Engineer: What is the target, and where is the site?

Analyst: It is Cas2, a bacterial CRISPR-associated protein. The site is mainly two helices, with a few nearby loop and strand residues. All structures and outcomes here are computed predictions, not measurements.

Engineer: The target sequence is: MANCYIINYDLRKSRDYDSLYAAIRSYGTYAKILESCWAVVSERSATEIRNHLQTVMDEDDGIFVVKSGGAAAWNNVICKNSWLKDNI

The starting binder, a nanobody, is: QVQLVESGGGSVQPGGSLRLSCVVSGYTSSIYITGWFRQVPGKGLEWVSGIWSSDGAAYYADSVKGRFTISQDNAKNTVYLQMNSLKPEDTAMYYCAALGYLSEYSRGRIYWGKGTQVTVSS

Co-folded model of the target and the binder:
């Protein structure tokens, strides 16, 4: 069963993180919610997603992956409202 | 312990093709993802492609999408990178890497091969 996961990170270096963004987009369905916050729908576990994304992050970068609990509120997000309504 | 051995590197002209192989051996049951990174002299390590061991789902950096194809043969514990339409910019040392589970509270373990050189030039 696929779940929606919220992915949050703090990137510490002034470098190109295109590989991180590509890895996030690899999950098939995804949304960029805020500049450092994305959502994905996946059958992988939170641990698998964190481990995957860490391969394209620096050792001192922060990452937090949490399964959506279904209750959410938002305003002025980057992605479409409909994506969040359908998947979060 | 997990060991990775790359092969298939070489020199080709622009527009050419190469197929890299990575044989993964040792205790492999905890490996989630196997993939490829590359390093251009004087620059940092760049992720290229990865494949999920369980179902073969593949994913790619934007710079290689449409030109490179990653695949696996689990019976042979081997991951392949088919590189087509090669450009001078693809010249790099290519490393196979495998990601293994450790725990919820610690970073996953990354195992690295020694690399295979790819050179694209006239």
């Amino acid at each position: 069963m696929a779940n929606c996961y919220i992915i949050n990170y703090d990137l510490r270096k002034s470098r190109d993180y295109d590989s991180l963004y590509a890895a996030i987009r690899s999950y098939g369905t995804y949304a960029k919610i805020l500049e450092s916050c994305w959502a994905v729908v996946s059958e992988r576990s939170a641990t698998e997603i964190r481990n995957h994304l860490q391969t394209v992050m620096d050792e001192d970068d922060g990452i937090f992956v949490v399964k959506s609990g279904g209750a959410a509120a938002w305003n002025n997000v980057i992605c479409k409202n409909s994506w969040l309504k359908d998947n979060i | 312990q997990v060991q990775l051995v790359e092969s298939g590197g070489g020199s080709v002209q622009p527009g050419g093709s190469l197929r890299l192989s990575c044989v993964v051996s040792g205790y492999t049951s905890s490996i989630y993802i196997t993939g490829w990174f590359r390093q251009v002299p004087g620059k940092g390590l760049e992720w290229v492609s990865g494949i999920w061991s369980s179902d073969g789902a593949a994913y790619y950096a934007d710079s290689v999408k449409g030109r490179f194809t990653i695949s696996q043969d689990n019976a042979k514990n081997t991951v392949y990178l088919q590189m087509n339409s090669l450009k001078p910019e693809d010249t790099a040392m290519y490393y196979c890497a495998a990601l293994g589970y450790l725990s919820e509270y610690s970073r996953g373990r990354i195992y690295w091969g020694k690399g295979t050189q790819v050179t694209v030039s006239s």

Numbering runs sequentially along each chain, with no antibody scheme. The first round is Y32Q, in the binder's CDR1. Does predicted binding get worse or better?

Analyst: The starting design has no reliable pose, so Tyr32 has no contacts to describe. Better, most likely, and Y32Q is kept. Gln32 hydrogen-bonds to target Asn51. Either that bond or the removal of a bulky ring may help.

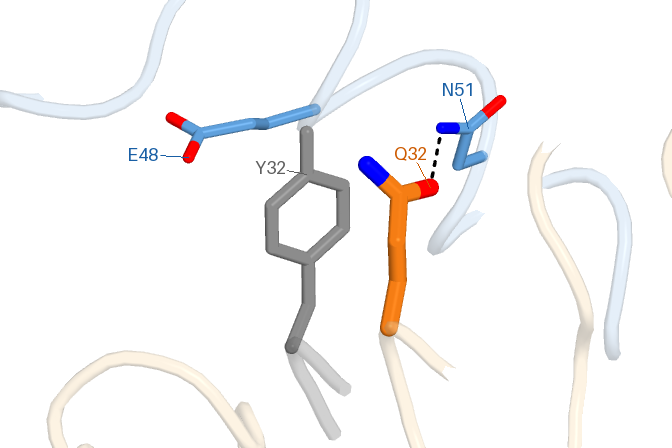
Y32Q beside target Glu48 and Asn51, with the old side chain gray, the new one orange and target residues blue. Throughout, dashed lines are the polar contacts of just the one model drawn; the text goes by what most predictions agree on, which may be fewer bonds.

Engineer: Is I33Y/R109K expected to keep, gain or lose binding?

Analyst: Binder Ile33 rests against target Asn51 and His52, while Arg109 in CDR3 has no lasting contact. A large gain is likely, and both substitutions carry forward. Tyr33 packs against target His52 and hydrogen-bonds to it. Binder Trp47 and Tyr59 also gain contacts, though Leu99 loses one. Lys109 stays clear of the target, so the tyrosine is the likelier cause, but the two are not separated.

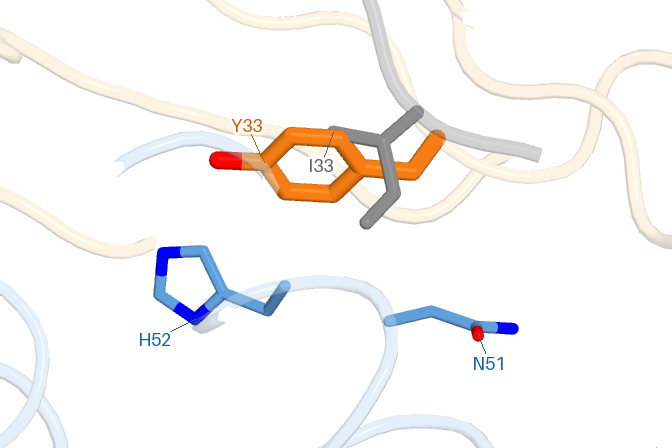
I33Y with target Asn51 and His52.

Engineer: Any predicted binding penalty from W52F, in CDR2?

Analyst: Binder Trp52 lies against target Arg44 and Glu48. No penalty; the prediction is a bonus, and W52F joins the best design so far. Phe52 keeps both contacts and adds target His52, suggesting that the smaller ring fits more snugly.

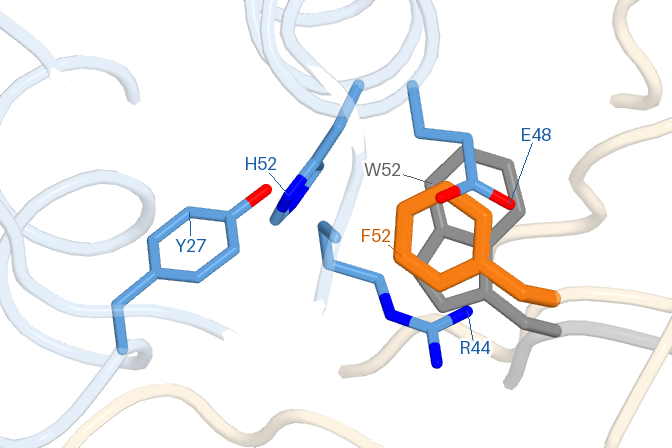
W52F among target Tyr27, Arg44, Glu48 and His52.

Engineer: Is Q32D predicted to bind less well than the best design so far?

Analyst: It replaces the glutamine bonded to target Asn51. No, it should bind about as well, so Gln32 stays. The shorter Asp32 only grazes Asn51, and binder Arg107 loses its hydrogen bond to the target Gln54 backbone and its contact with Glu59. None of these seems essential.

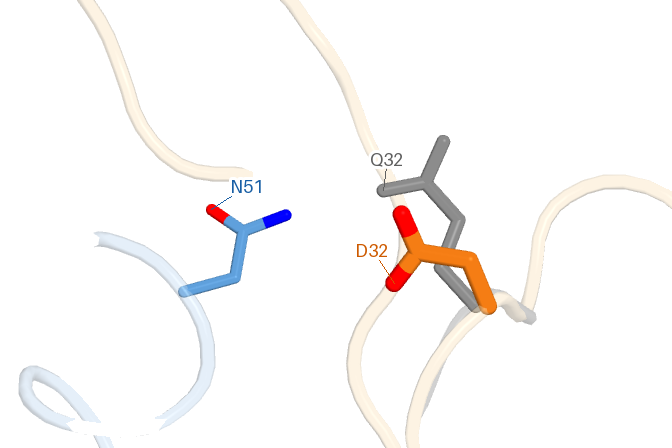
Q32D next to target Asn51.

Engineer: How would Q32G change the modelled engagement with the target?

Analyst: The same Asn51 bond is at stake. Predicted engagement is essentially unchanged, and Gln32 remains. Gly32 makes no steady contact, so the earlier gain probably owes more to losing tyrosine than to adding glutamine.

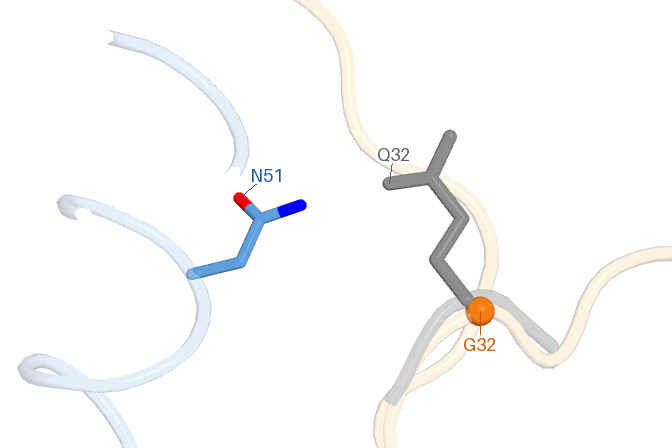
Q32G next to target Asn51.

Engineer: Does F52D/Y59M raise, lower or preserve predicted binding?

Analyst: In CDR2, Phe52 touches target Arg44, Glu48 and His52, and Tyr59 touches target Ser26, Tyr27 and Arg44. The pair lowers it sharply and is dropped. No reliable pose remains. Losing two rings, or placing an acid near target Glu48, could explain this, but neither substitution can be singled out.

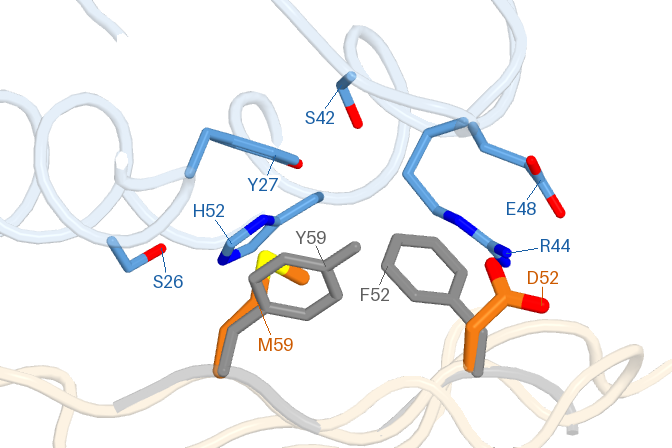
F52D/Y59M laid onto the earlier design's pose, with target Ser26, Tyr27, Arg44, Glu48 and His52.

Engineer: With Y59A, does predicted binding get worse or better?

Analyst: This removes just the ring lying against target Ser26, Tyr27 and Arg44. Worse, most likely, so Tyr59 stays. Ala59 merely brushes target Ser26 and His52. The binder's Leu45 backbone gains a bond to target Ser19, while Arg107 loses its bond to Gln54. A methyl group seems too small to cover this patch.

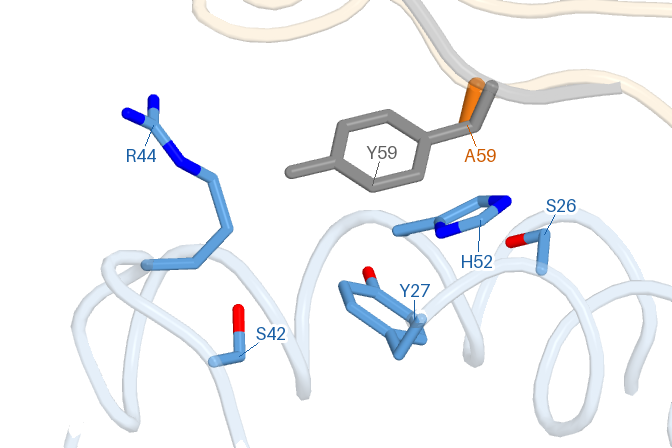
Y59A near target Ser26, Tyr27, Arg44 and His52.

Engineer: Should L99Q, in CDR3, keep, gain or lose binding?

Analyst: Binder Leu99 now sits against target Asn51 and Thr55. The variant is likely to keep its binding, and it is not adopted. Gln99 touches the same pair, although binder Arg107 again loses its hydrogen bond. This polar surface apparently accepts either a greasy or a polar side chain of similar size.

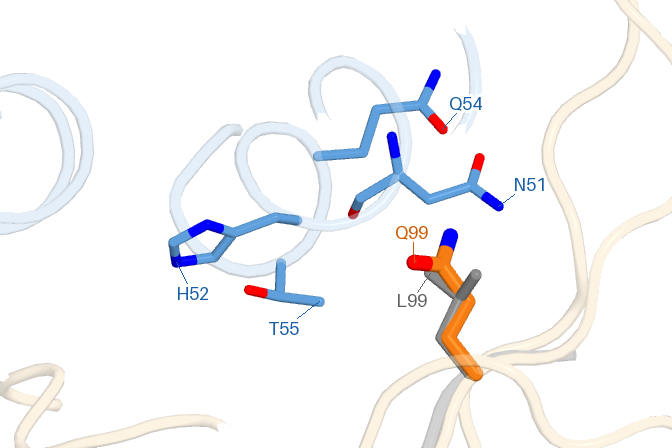
L99Q with target Asn51, His52, Gln54 and Thr55.

Engineer: Is there a predicted penalty for Y33H?

Analyst: Binder Tyr33 hydrogen-bonds to target His52 and packs against both it and Thr55. None is predicted, and no bonus either, so Tyr33 stays. His33 retains only the His52 packing. Binder Leu45 and Trp47 gain contacts with target Ser19, while Ile110 leaves Thr55. The tyrosine's hydrogen bond looks dispensable, or is offset by these shifts.

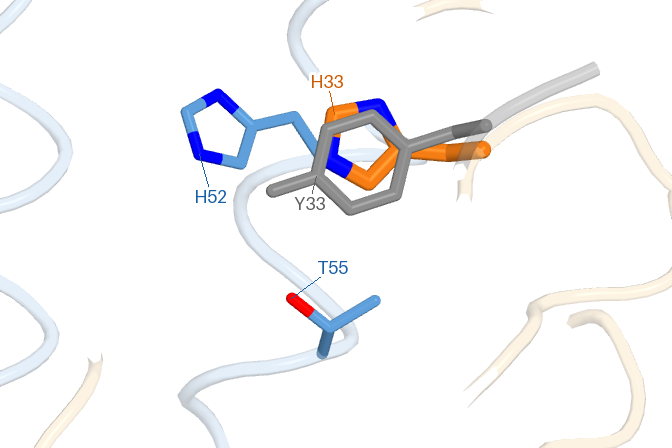
Y33H beside target His52 and Thr55.

Engineer: Would E104Q/R107Q be expected to bind less well?

Analyst: In CDR3, the Glu104 backbone bonds to target Arg50. Arg107 bonds to the target Gln54 backbone and lies against Gln54 and Glu59. Yes, far less well in the prediction, and the pair is discarded. Gln104 hardly reaches Arg50, and Gln107 keeps only Glu59. Each removes a charge near an opposite one on the target, which may matter. Arg107's hydrogen bond has vanished before at no cost, so it is an unlikely explanation alone.

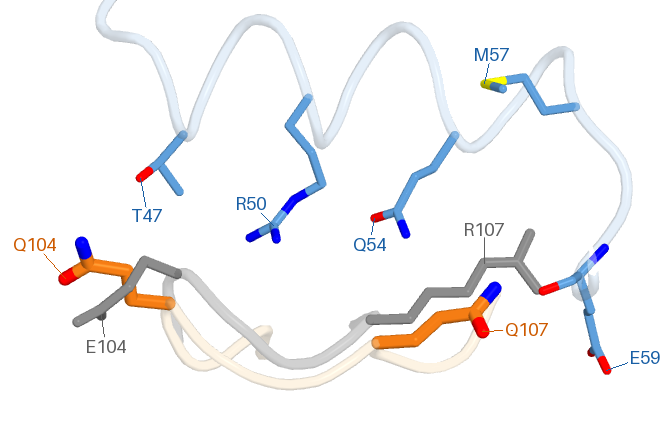
E104Q/R107Q with target Arg50, Gln54 and Glu59.

Engineer: What would Y59G do to predicted engagement?

Analyst: It strips away the side chain that meets target Ser26, Tyr27 and Arg44. It weakens predicted engagement greatly and is set aside. The binder has no dependable pose. Glycine offers no side-chain packing and may also loosen the backbone.

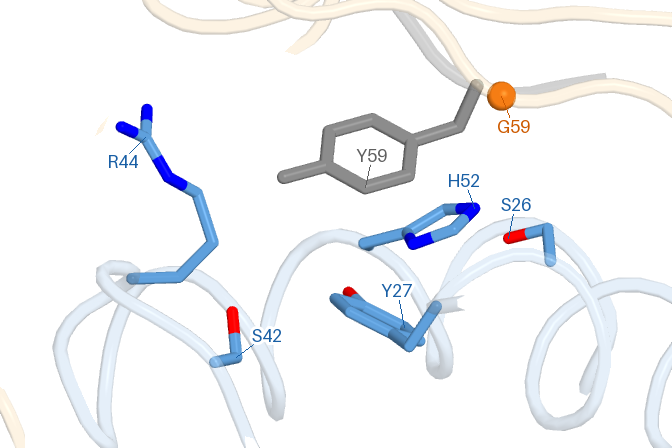
Y59G near target Ser26, Tyr27, Arg44 and His52.

Engineer: Does Y105H raise, lower or preserve modelled binding?

Analyst: Tyr105, in CDR3, only skims target Arg50. The substitution is predicted to preserve binding, and the best design so far stands. His105 is just as marginal, suggesting that neither ring contributes much.

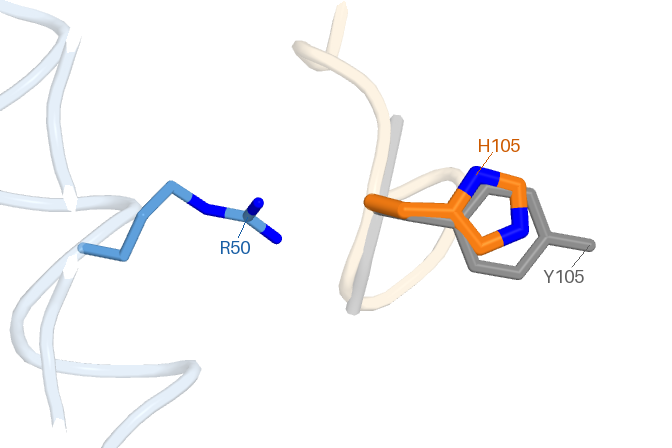
Y105H beside target Arg50.

Engineer: Is predicted binding worse or better with E104S?

Analyst: Binder Glu104 meets target Arg50 through its backbone. Most likely neither, so Glu104 stays. Ser104 keeps that bond, so the acid appears unnecessary. That points toward R107Q in the earlier double substitution, though an effect specific to Gln104, or to the pair, remains possible.

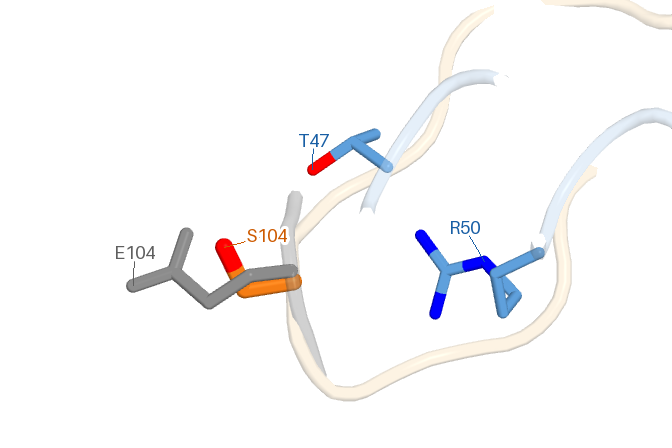
E104S with target Thr47 and Arg50.

Engineer: Is Y59E likely to keep, gain or lose binding?

Analyst: An acid replaces the ring against target Ser26, Tyr27 and Arg44. It is likely to lose a great deal, and Tyr59 remains. No credible pose emerges. Although Arg44 is positive, an opposite charge apparently cannot replace the broad aromatic contact.

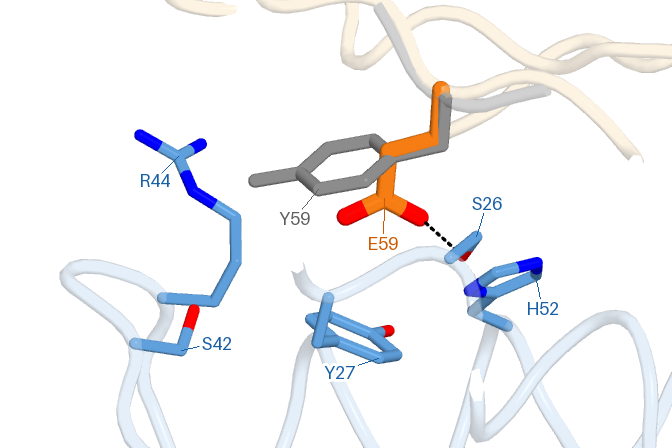
Y59E near target Ser26, Tyr27, Arg44 and His52.

Engineer: Any binding penalty expected from Y33G?

Analyst: This deletes the side chain touching target His52 and Thr55. Yes, a large predicted penalty, so it is not kept. Gly33 has no stable contact, and binder Phe37 loses target Val56. New contacts from binder Gln32 to Glu48 and Ser106 to Arg50 do not compensate. Position 33 probably needs a side chain against target His52.

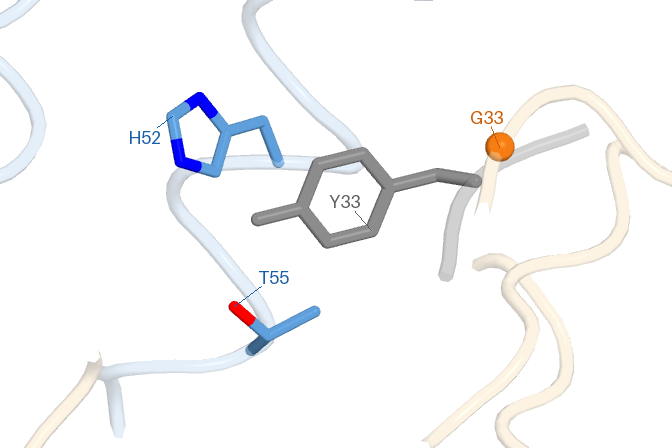
Y33G beside target His52 and Thr55.

Engineer: Is Y33M/Y101R predicted to bind less well than the best design so far?

Analyst: Tyr33 contacts target His52 and Thr55, and Tyr101 in CDR3 rests on target Thr47. No, about as well in the prediction, and neither is adopted. Met33 still packs against His52. Arg101 hydrogen-bonds to target Asn51 and Gln54 but presses against the like-charged Arg50. Binder Gln32 and Arg107 lose their bonds to Asn51 and Gln54, while Leu45, Trp47 and Tyr59 gain contacts. Gains and losses may cancel.

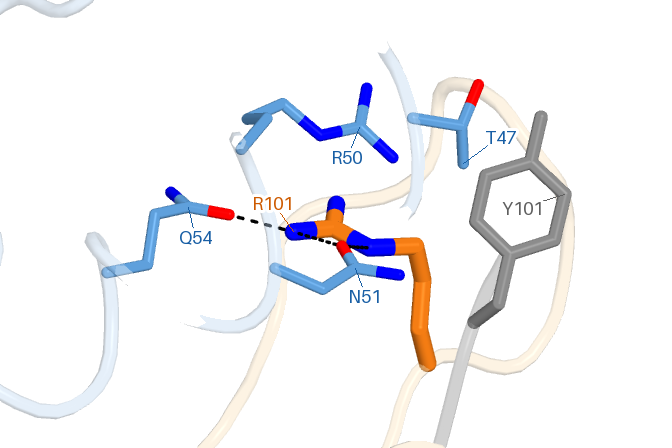
Y101R with target Thr47, Arg50, Asn51 and Gln54.

Engineer: How would Y33W/S54D alter predicted engagement?

Analyst: Besides replacing Tyr33 at target His52 and Thr55, it changes CDR2's Ser54, which lightly touches target Arg44 and Glu48. It weakens predicted engagement and is dropped. Trp33 keeps the packing without the hydrogen bond, and binder Ser106 gains a backbone bond to Arg50. Asp54 forms a salt bridge with Arg44 but sits close to Glu48. Repulsion or the larger ring could be responsible.

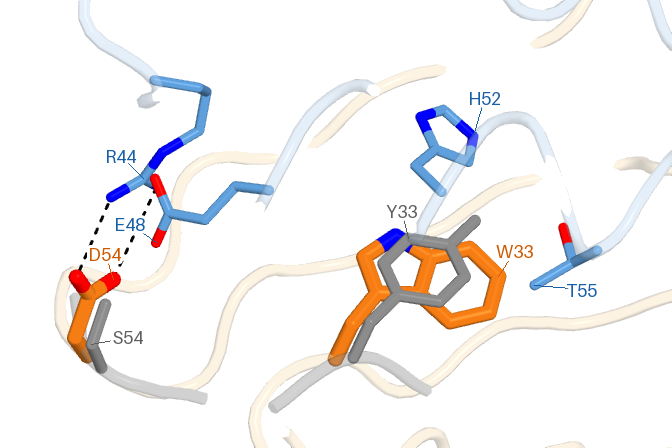
Y33W/S54D with target Arg44, Glu48, His52 and Thr55.

Engineer: Is Y59N predicted to raise, lower or preserve binding?

Analyst: The original ring spans target Ser26, Tyr27 and Arg44. Asparagine lowers predicted binding, so Tyr59 stays. Asn59 hydrogen-bonds to target His52 instead, and binder Ile110 loses Thr55. One polar bond seems a poor trade for that packing.

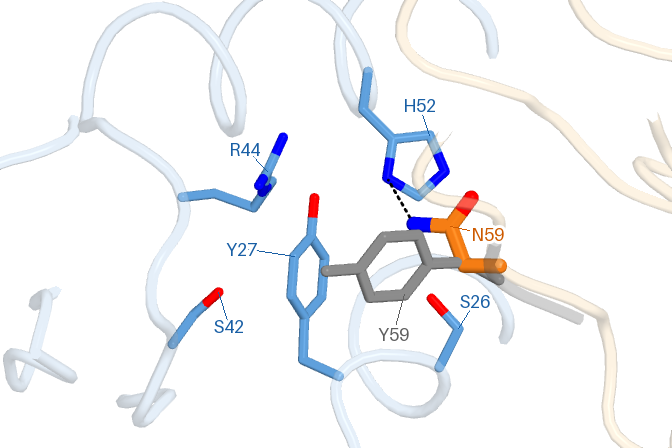
Y59N near target Ser26, Tyr27, Arg44 and His52.

Engineer: Which design is best overall?

Analyst: Y32Q/I33Y/W52F/R109K, which has a confidently modelled interface and is predicted to bind far better than the start. Its sequence is: QVQLVESGGGSVQPGGSLRLSCVVSGYTSSIQYTGWFRQVPGKGLEWVSGIFSSDGAAYYADSVKGRFTISQDNAKNTVYLQMNSLKPEDTAMYYCAALGYLSEYSRGKIYWGKGTQVTVSS

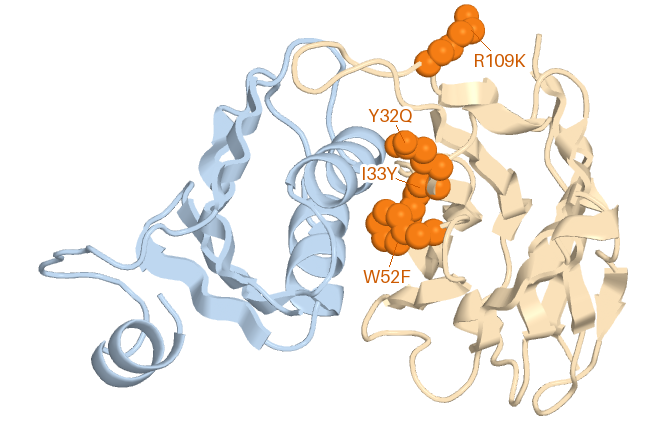
The final complex, with the target pale blue, the binder pale orange and side chains that differ from the start as orange spheres.

Engineer: What does this target want from a binder?

Analyst: The predictions favor aromatic packing around target His52 and Arg44. That means tyrosine at binder position 59, where every replacement fares worse, and phenylalanine over tryptophan at 52. Position 33 suits tyrosine or histidine, and possibly methionine. Arg107 is worth keeping, on less direct evidence.

Untested binder residues complete the modelled interface. Framework Phe37 and Trp47 pack against the helices, Asp55 and Asp62 form salt bridges with target Arg44 and Arg25, and the Ser103 backbone bonds to target Arg50. Binder positions 32, 99, 104 and 105 tolerate some change.

The predictions argue against tyrosine at 32, glycine at 33, small or acidic residues at 59 and, tentatively, new acids near target Glu48.